# Antibody variants against a helical face of a BolA-like protein

The antibody Fv reviewed here covered a mostly helical, lysine-rich surface of a BolA-like protein from Saccharomycetaceae, together with a short adjoining loop. All structures and effects were predicted, and none was measured.

Target sequence: MPSEQSIEQKIKSELPQVYNVIVTDISAGCGQSFDVVVVSNEFESKNKLQRSRLINKILKEDIAQIHAFSCKCYTEAEWSKIVI

Starting Fv: VH: EVQLVQSGAEVKKPGESLKISCKGSGYTFTDDLIGWVRQMPGKGLEWMGDIDPEFNVKTYSEKFKVQVTISADKSISTAYLQWSSLKASDTAMYYCARFDYDDNKNPTSAYDYWGQGTLVTVSS VL: DIVMTQTPLSLSVTPGQPASISCRSSQSLQLLKGINLLHWYLQKPGQSPQLLIYKASNRFSGVPDRFSGSGSGTDFTLKISRVEAEDVGVYYCSQTVDLPITFGQGTKVEIK

Co-folded model of the target and the binder:
Amino acid sequence: MPSEQSIEQKIKSELPQVYNVIVTDISAGCGQSFDVVVVSNEFESKNKLQRSRLINKILKEDIAQIHAFSCKCYTEAEWSKIVI
Amino acid sequence: EVQLVQSGAEVKKPGESLKISCKGSGYTFTDDLIGWVRQMPGKGLEWMGDIDPEFNVKTYSEKFKVQVTISADKSISTAYLQWSSLKASDTAMYYCARFDYDDNKNPTSAYDYWGQGTLVTVSS
Amino acid sequence: DIVMTQTPLSLSVTPGQPASISCRSSQSLQLLKGINLLHWYLQKPGQSPQLLIYKASNRFSGVPDRFSGSGSGTDFTLKISRVEAEDVGVYYCSQTVDLPITFGQGTKVEIK
Repeated sequence: MPSEQSIEQKIKSELPQVYNVIVTDISAGCGQSFDVVVVSNEFESKNKLQRSRLINKILKEDIAQIHAFSCKCYTEAEWSKIVI
Repeated sequence: EVQLVQSGAEVKKPGESLKISCKGSGYTFTDDLIGWVRQMPGKGLEWMGDIDPEFNVKTYSEKFKVQVTISADKSISTAYLQWSSLKASDTAMYYCARFDYDDNKNPTSAYDYWGQGTLVTVSS
Repeated sequence: DIVMTQTPLSLSVTPGQPASISCRSSQSLQLLKGINLLHWYLQKPGQSPQLLIYKASNRFSGVPDRFSGSGSGTDFTLKISRVEAEDVGVYYCSQTVDLPITFGQGTKVEIK
């Protein structure tokens, strides 16, 4: 069963230089639906389609077990503009 | 050899439904996206949307989002474009194209191979 | 939406002479690390589009070396060093930086 912690750890394992990972179970803790934010400069050379696909590949097995999944992928520069 | 083979030309009346197909071969179908592009008679190219057949993730142009449905059946390496109710203004050539994006192989990040097109004619 | 503007919209060329097509985008197509997601396609009469140049300057497989692309940011050029009869058709630039994916209006190239 995927959890916020297991998803976060899998992303950090596959992207060891990631700046931030935020995983939210939006199914009231039932492990059925997750919103994920990933902040990494790995995305600097990728368009929006390529960024999403990278995360989907990392989480292939988790996505197969759950009802809903979304990911928003930012570079550090992009992220700093959102939180400021 | 990468090939995308589309279903044949269609002549329809307004209000009818339609589903056209695009079958990929010569590559692993789930490695890349399939996009749909409209070309109205005598006009340029318009992107309609993409599907990632590995994850069944669809991305639509806002212009086409409520007009069409994009789908795929990865077991037969086929993508589809579908209308529930055709209009005369849907008369156009429709292309499928492979978006090359395998991030392990310096991808072109472009539509590298195109289907032959499906002409859809909607008239009363 | 990123608007792609091509000039000229029509070009009539004597065989063996060079041709040049400009593509200008409303926003920069350059990603960090200098990658420009600008592509050129040719649609020959009665045919589907075919990829010629990807990422501004890279020739796709099987494309003759008389085709070359250049430019960065918002201004890009496709050049044909010596136009041949098989080069007639409509040339499109396209960007894949952002959604929606967009194309230029097309440049029709004919032999005079």

Numbering is sequential along each chain, and residues without a heavy-chain or light-chain label belong to the target. At the start, the light chain lay over Glu44 to Leu49 and the heavy chain over Leu49 to Lys60. Each variant was built from and compared with the current lead, initially the starting Fv.

## Heavy-chain D52L and Y101E

Heavy-chain Asp52 in CDR-H2 formed a salt bridge with Arg53, and heavy-chain Tyr101 in CDR-H3 lay against Gln50 and Arg53. Together, D52L and Y101E were predicted to be highly unfavorable for binding. The complex could not be modelled reliably, so the new contacts were unknown. Losing both a charge partner and a packing partner for Arg53 was a plausible cause.

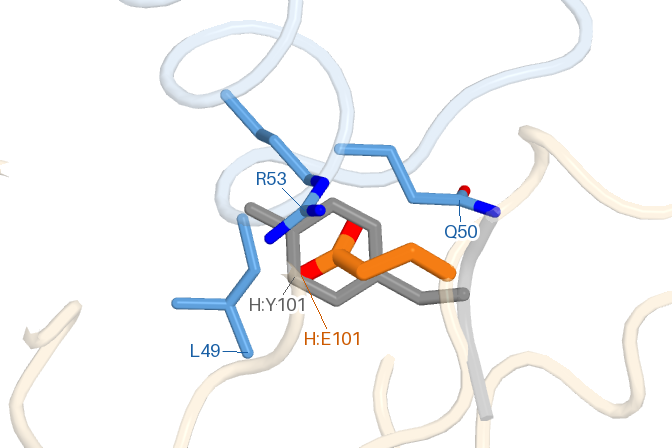
Heavy-chain Y101E, with the old side chain gray, the new one orange, and target Leu49, Gln50 and Arg53 blue. In every panel, a dashed line is a polar contact in that particular model; the text follows the consensus of the predictions, so the two can differ.

## Light-chain L32S

Light-chain Leu32 in CDR-L1 rested against Glu44. L32S strengthened the predicted interaction, and this variant became the current lead. The serine kept that contact and added a hydrogen bond to the Glu44 backbone, which probably explained the gain.

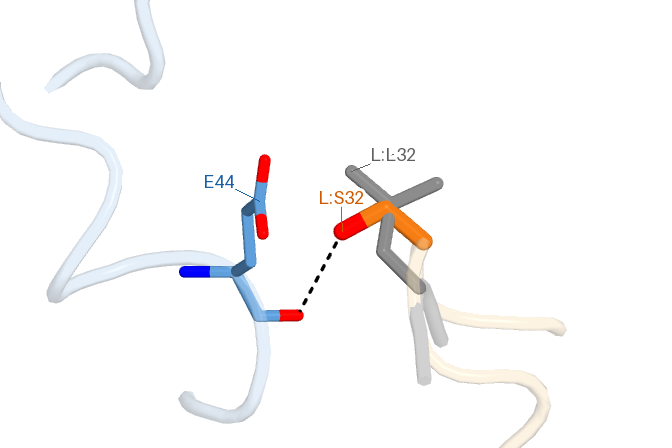
Light-chain L32S beside target Glu44.

## Heavy-chain L33F and Y101I

Heavy-chain Leu33 in CDR-H1 touched Leu49, while heavy-chain Tyr101 met Gln50 and Arg53. The double variant's predicted affinity increased greatly, and both changes were carried forward. The phenylalanine spanned Leu49 and Arg53, and the isoleucine covered Leu49 and Gln50. Heavy-chain Asp52 also gained a hydrogen bond to Asn56. Fuller burial of hydrophobic Leu49 may have helped, although neither change was tested alone.

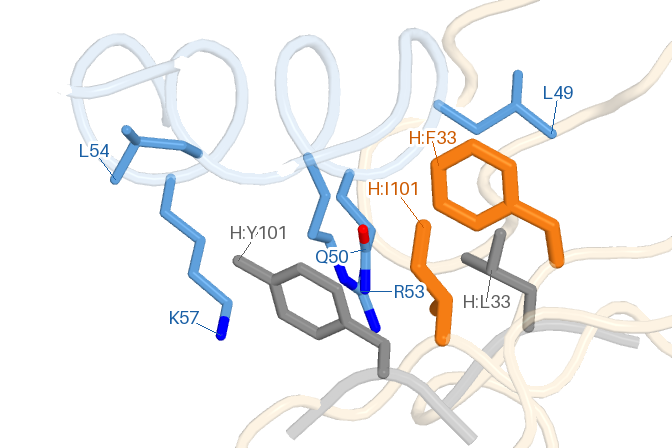
Heavy-chain L33F and Y101I near target Leu49, Gln50 and Arg53.

## Light-chain L31K, D98G and L99V

Light-chain Leu31 contacted Lys46. In CDR-L3, light-chain Asp98 formed a salt bridge with Lys48, and light-chain Leu99 touched Lys48 and Leu49. Under these changes, computed affinity went down sharply. The glycine lost the bridge, the valine reached only Lys48, and the lysine lay against Ser45, near positively charged Arg51. Repulsion and lost contacts could both have contributed.

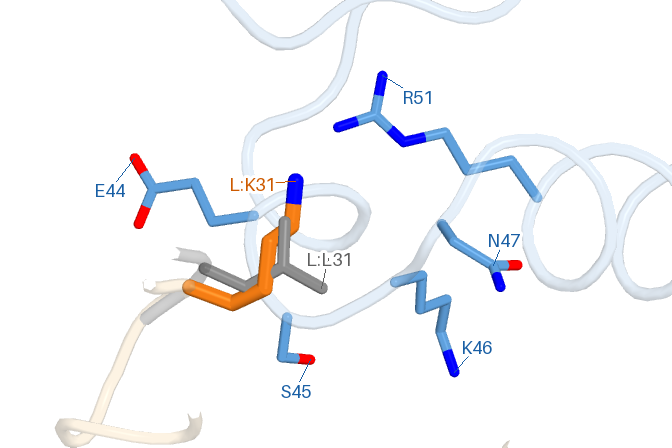
Light-chain L31K near target Ser45, Lys46 and Arg51.

## Heavy-chain I101M, N104G and S109L

Within CDR-H3, heavy-chain Ile101 touched Leu49 and Gln50, heavy-chain Asn104 had no lasting target contact, and heavy-chain Ser109 hydrogen-bonded to Gln50. The combination was predicted to be favorable for binding and joined the current lead. The methionine lay along Gln50 and Arg53, the leucine covered Gln50, and the glycine remained unengaged. Heavy-chain Phe99 gained contact with Asn47. Better packing along the helix apparently outweighed the loss of some light-chain contacts, but no single change could be credited.

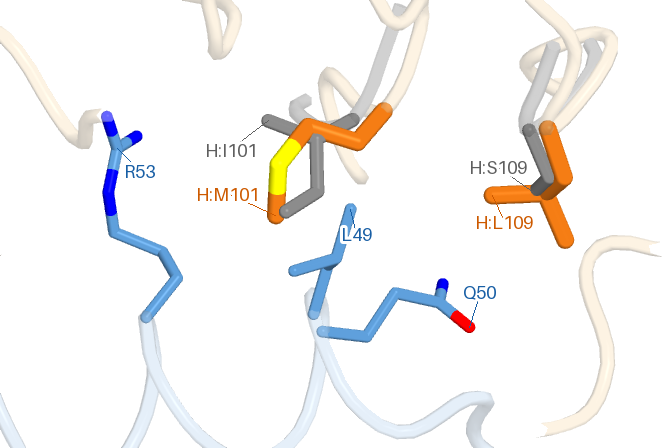
Heavy-chain I101M and S109L with target Leu49, Gln50 and Arg53.

## Light-chain S32F

Light-chain Ser32 touched Glu44 and hydrogen-bonded to its backbone. S32F left the modelled interaction essentially unchanged, so serine stayed. The ring settled against Ser45, and light-chain Leu31 regained Lys46. This packing may have offset the lost hydrogen bond.

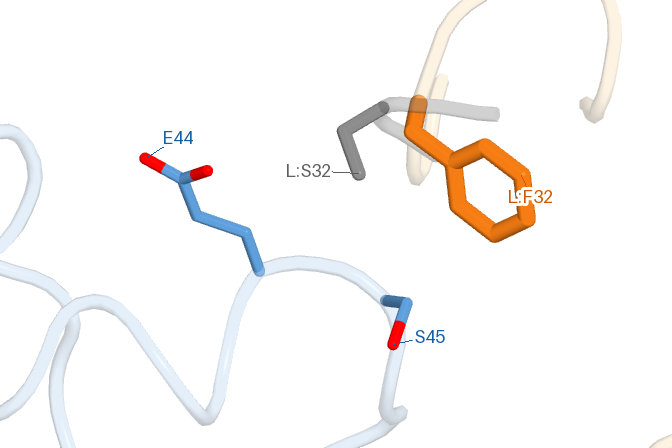
Light-chain S32F beside target Glu44 and Ser45.

## Heavy-chain D52F, F55L and F99I

Heavy-chain Asp52 bonded with Arg53 and Asn56, heavy-chain Phe55 covered Arg53, Asn56, Lys57 and Lys60, and heavy-chain Phe99 met Asn47 and Leu49. This variant's predicted affinity decreased steeply. The new phenylalanine touched Arg53 and Lys57 but offered no charge, the leucine missed Arg53, and the isoleucine only grazed Leu49. Nonpolar contact seemed a poor substitute for the aspartate's bonds, though losing the original rings could also have mattered.

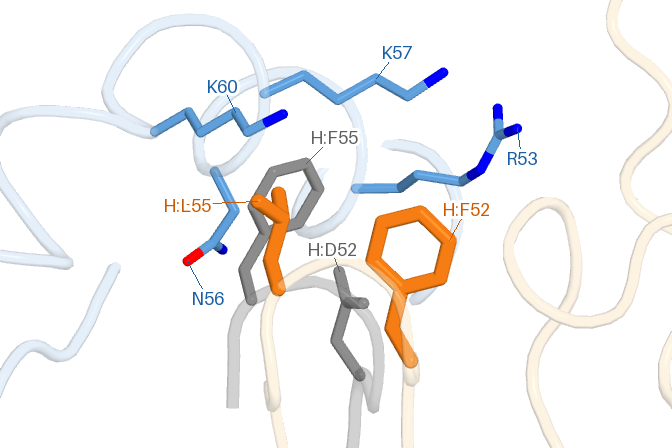
Heavy-chain D52F and F55L with target Arg53, Asn56, Lys57 and Lys60.

## Heavy-chain F99S and light-chain V97L

Heavy-chain Phe99 sat against Asn47 and Leu49, whereas light-chain Val97 merely brushed Asn47 and Lys48. Under F99S and V97L, expected affinity fell a long way. The leucine remained peripheral, the serine scarcely reached Leu49, and several heavy-chain residues lost their packing against Arg53. Removal of the ring was the likelier cause, though it was not isolated.

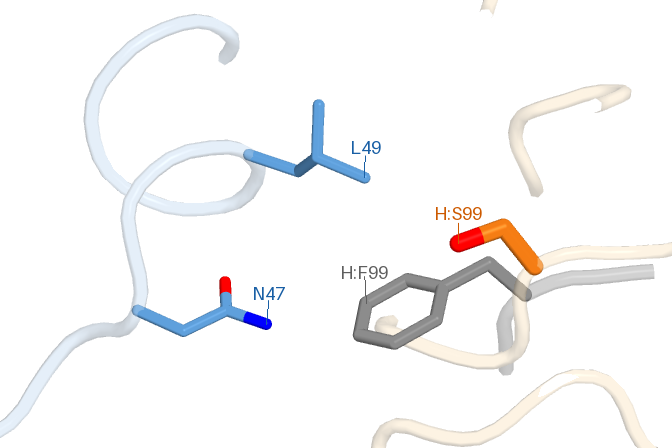
Heavy-chain F99S near target Asn47 and Leu49.

## Heavy-chain F33Y, V57S and L109N

Heavy-chain Phe33 contacted Leu49 and Arg53, heavy-chain Val57 met Asn56, Ile63 and Phe69, and heavy-chain Leu109 covered Gln50. These changes were computed to be very unfavorable for binding. The tyrosine hydrogen-bonded to the Leu49 backbone but left Arg53. The serine bonded to Asn56 but left Ile63 and Phe69, and the asparagine hardly met Gln50. The new hydrogen bonds, which must compete with water, probably did not repay the lost packing.

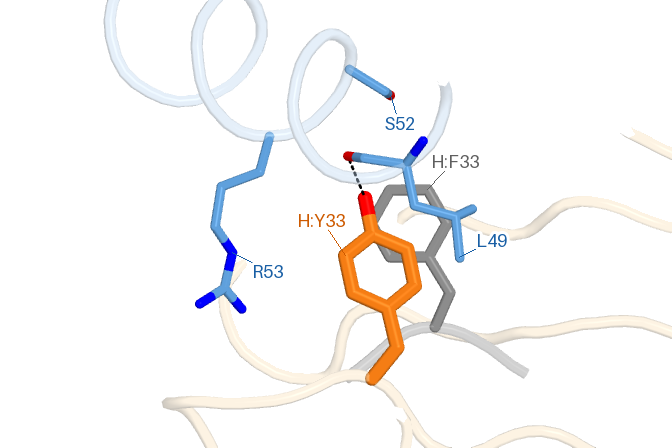
Heavy-chain F33Y with target Leu49, Ser52 and Arg53.

## Heavy-chain F99L and L109T

Heavy-chain Phe99 touched Asn47 and Leu49, and heavy-chain Leu109 touched Gln50. F99L with L109T weakened the predicted interaction. The leucine only skimmed Leu49, and the threonine made marginal contact with Asn47 and Gln50. The smaller side chains likely left this region underfilled.

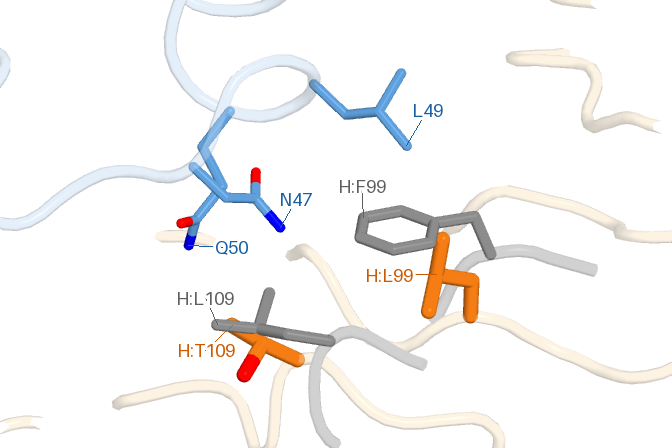
Heavy-chain F99L and L109T near target Asn47, Leu49 and Gln50.

## Heavy-chain M101S

Heavy-chain Met101 lay along Gln50 and Arg53. The M101S variant's modelled affinity decreased. Serine retained only a faint contact with Gln50, and heavy-chain Asp52 and Phe55 also stopped packing against Arg53. This single change suggested that the long methionine helped hold the arginine among its other partners.

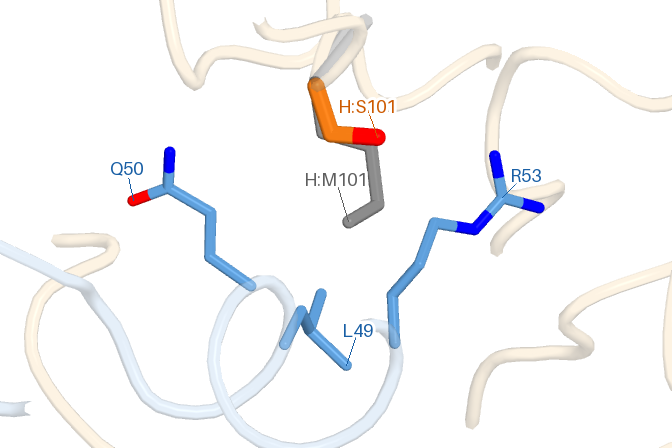
Heavy-chain M101S with target Leu49, Gln50 and Arg53.

## Heavy-chain F99L with light-chain K33G and D98S

Heavy-chain Phe99 met Asn47 and Leu49, light-chain Lys33 touched Ser45, and light-chain Asp98 paired with Lys48. Under these changes, predicted affinity went down. The glycine made a backbone-to-backbone hydrogen bond with Glu44, but the leucine nearly lost Leu49 and the serine nearly lost Lys48. The new bond apparently could not replace the ring and the salt bridge.

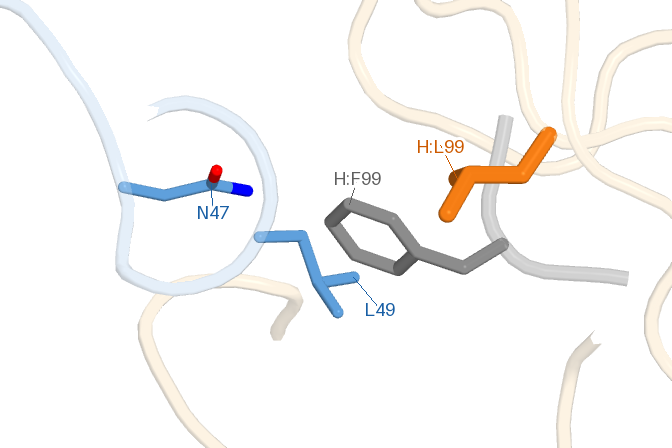
Heavy-chain F99L beside target Asn47 and Leu49.

## Heavy-chain D50L and M101W with light-chain D98W

Heavy-chain Asp50 touched Leu49, heavy-chain Met101 met Gln50 and Arg53, and light-chain Asp98 paired with Lys48. The set was predicted to be strongly unfavorable for binding. The leucine kept Leu49, and heavy-chain Trp101 extended its reach to Lys57. Light-chain Trp98 touched Lys48 without a salt bridge, while heavy-chain Asp52 lost its hydrogen bond to Asn56 and heavy-chain Val57 lost Asn56 and Ile63. Besides removing a charge pair, the bulkier residues may have displaced CDR-H2.

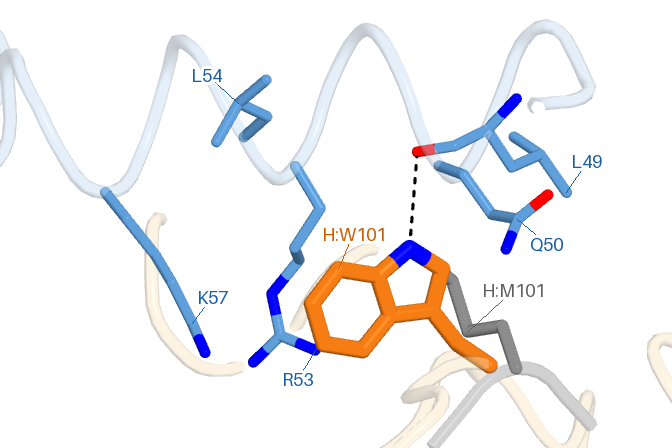
Heavy-chain M101W near target Gln50, Arg53 and Lys57.

## Heavy-chain D52Y

Heavy-chain Asp52 made a salt bridge with Arg53 and a hydrogen bond with Asn56. D52Y alone greatly weakened the computed interaction. The tyrosine still touched Arg53 but made neither bond, and heavy-chain Thr30, Phe33 and Phe55 lost their contacts with that arginine. The aspartate therefore appeared both to balance the charge of Arg53 and to position it.

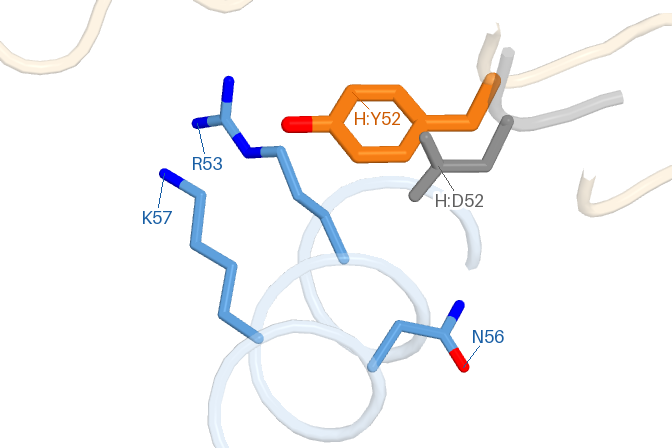
Heavy-chain D52Y with target Arg53, Asn56 and Lys57.

## Heavy-chain F55Q and L109S with light-chain K33N

Heavy-chain Phe55 covered Arg53, Asn56, Lys57 and Lys60, heavy-chain Leu109 touched Gln50, and light-chain Lys33 touched Ser45. The variant's predicted affinity decreased greatly. The glutamine retained only Asn56 and Lys60, and heavy-chain Asp52 lost its salt bridge to Arg53. The serine hydrogen-bonded to Gln50, and the asparagine kept Ser45. Because earlier leads had also carried that serine, suspicion fell mainly on the missing ring, though its effect was not isolated.

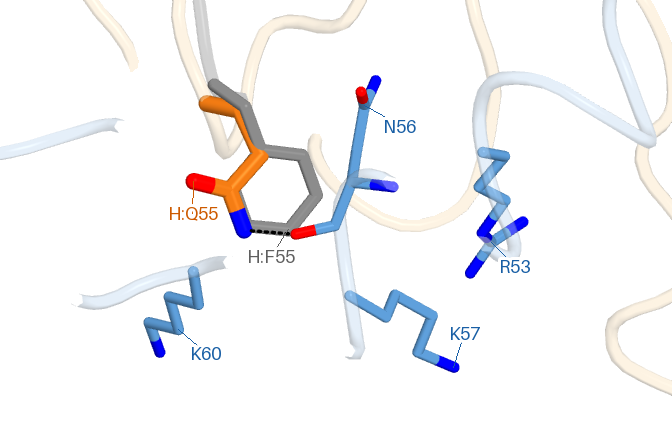
Heavy-chain F55Q with target Arg53, Asn56, Lys57 and Lys60.

## The final design

The best design combined light-chain L32S with heavy-chain L33F, Y101M (by way of isoleucine), N104G and S109L. It was predicted to bind far better than the starting Fv, and its interface was modelled with confidence.

Final Fv: VH: EVQLVQSGAEVKKPGESLKISCKGSGYTFTDDFIGWVRQMPGKGLEWMGDIDPEFNVKTYSEKFKVQVTISADKSISTAYLQWSSLKASDTAMYYCARFDMDDGKNPTLAYDYWGQGTLVTVSS VL: DIVMTQTPLSLSVTPGQPASISCRSSQSLQLSKGINLLHWYLQKPGQSPQLLIYKASNRFSGVPDRFSGSGSGTDFTLKISRVEAEDVGVYYCSQTVDLPITFGQGTKVEIK

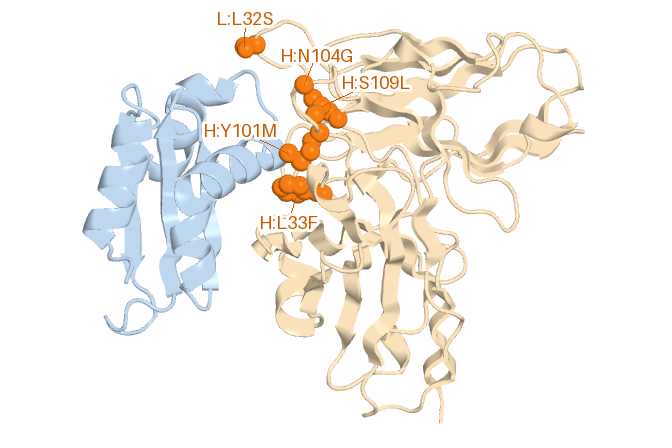
The whole final complex, with the target pale blue, the binder pale orange, and side chains that differ from the start as orange spheres.

## What this target wants from a binder

The predictions favored an acidic partner for Arg53, surrounded by nonpolar side chains. Heavy-chain Asp52 supplied the charge, and heavy-chain Phe33, Phe55 and Met101 supplied the packing. Single changes supported the aspartate and methionine directly, whereas most other preferences rested on combined changes.

Around Leu49 and Gln50, the favored residues were aromatic at heavy-chain positions 33 and 99, with leucine at heavy-chain 109 and light-chain 99. Heavy-chain Val57 suited the hydrophobic Ile63 and Phe69, and light-chain Asp98 matched the charge of Lys48. Light-chain position 32 was more tolerant, accepting serine or phenylalanine about equally.

The predictions argued against removing either salt bridge, shrinking the central packing residues, trading their contacts for hydrogen bonds, or placing a positive charge near Arg51. Added bulk was favored only in variants that kept the charge pairs intact.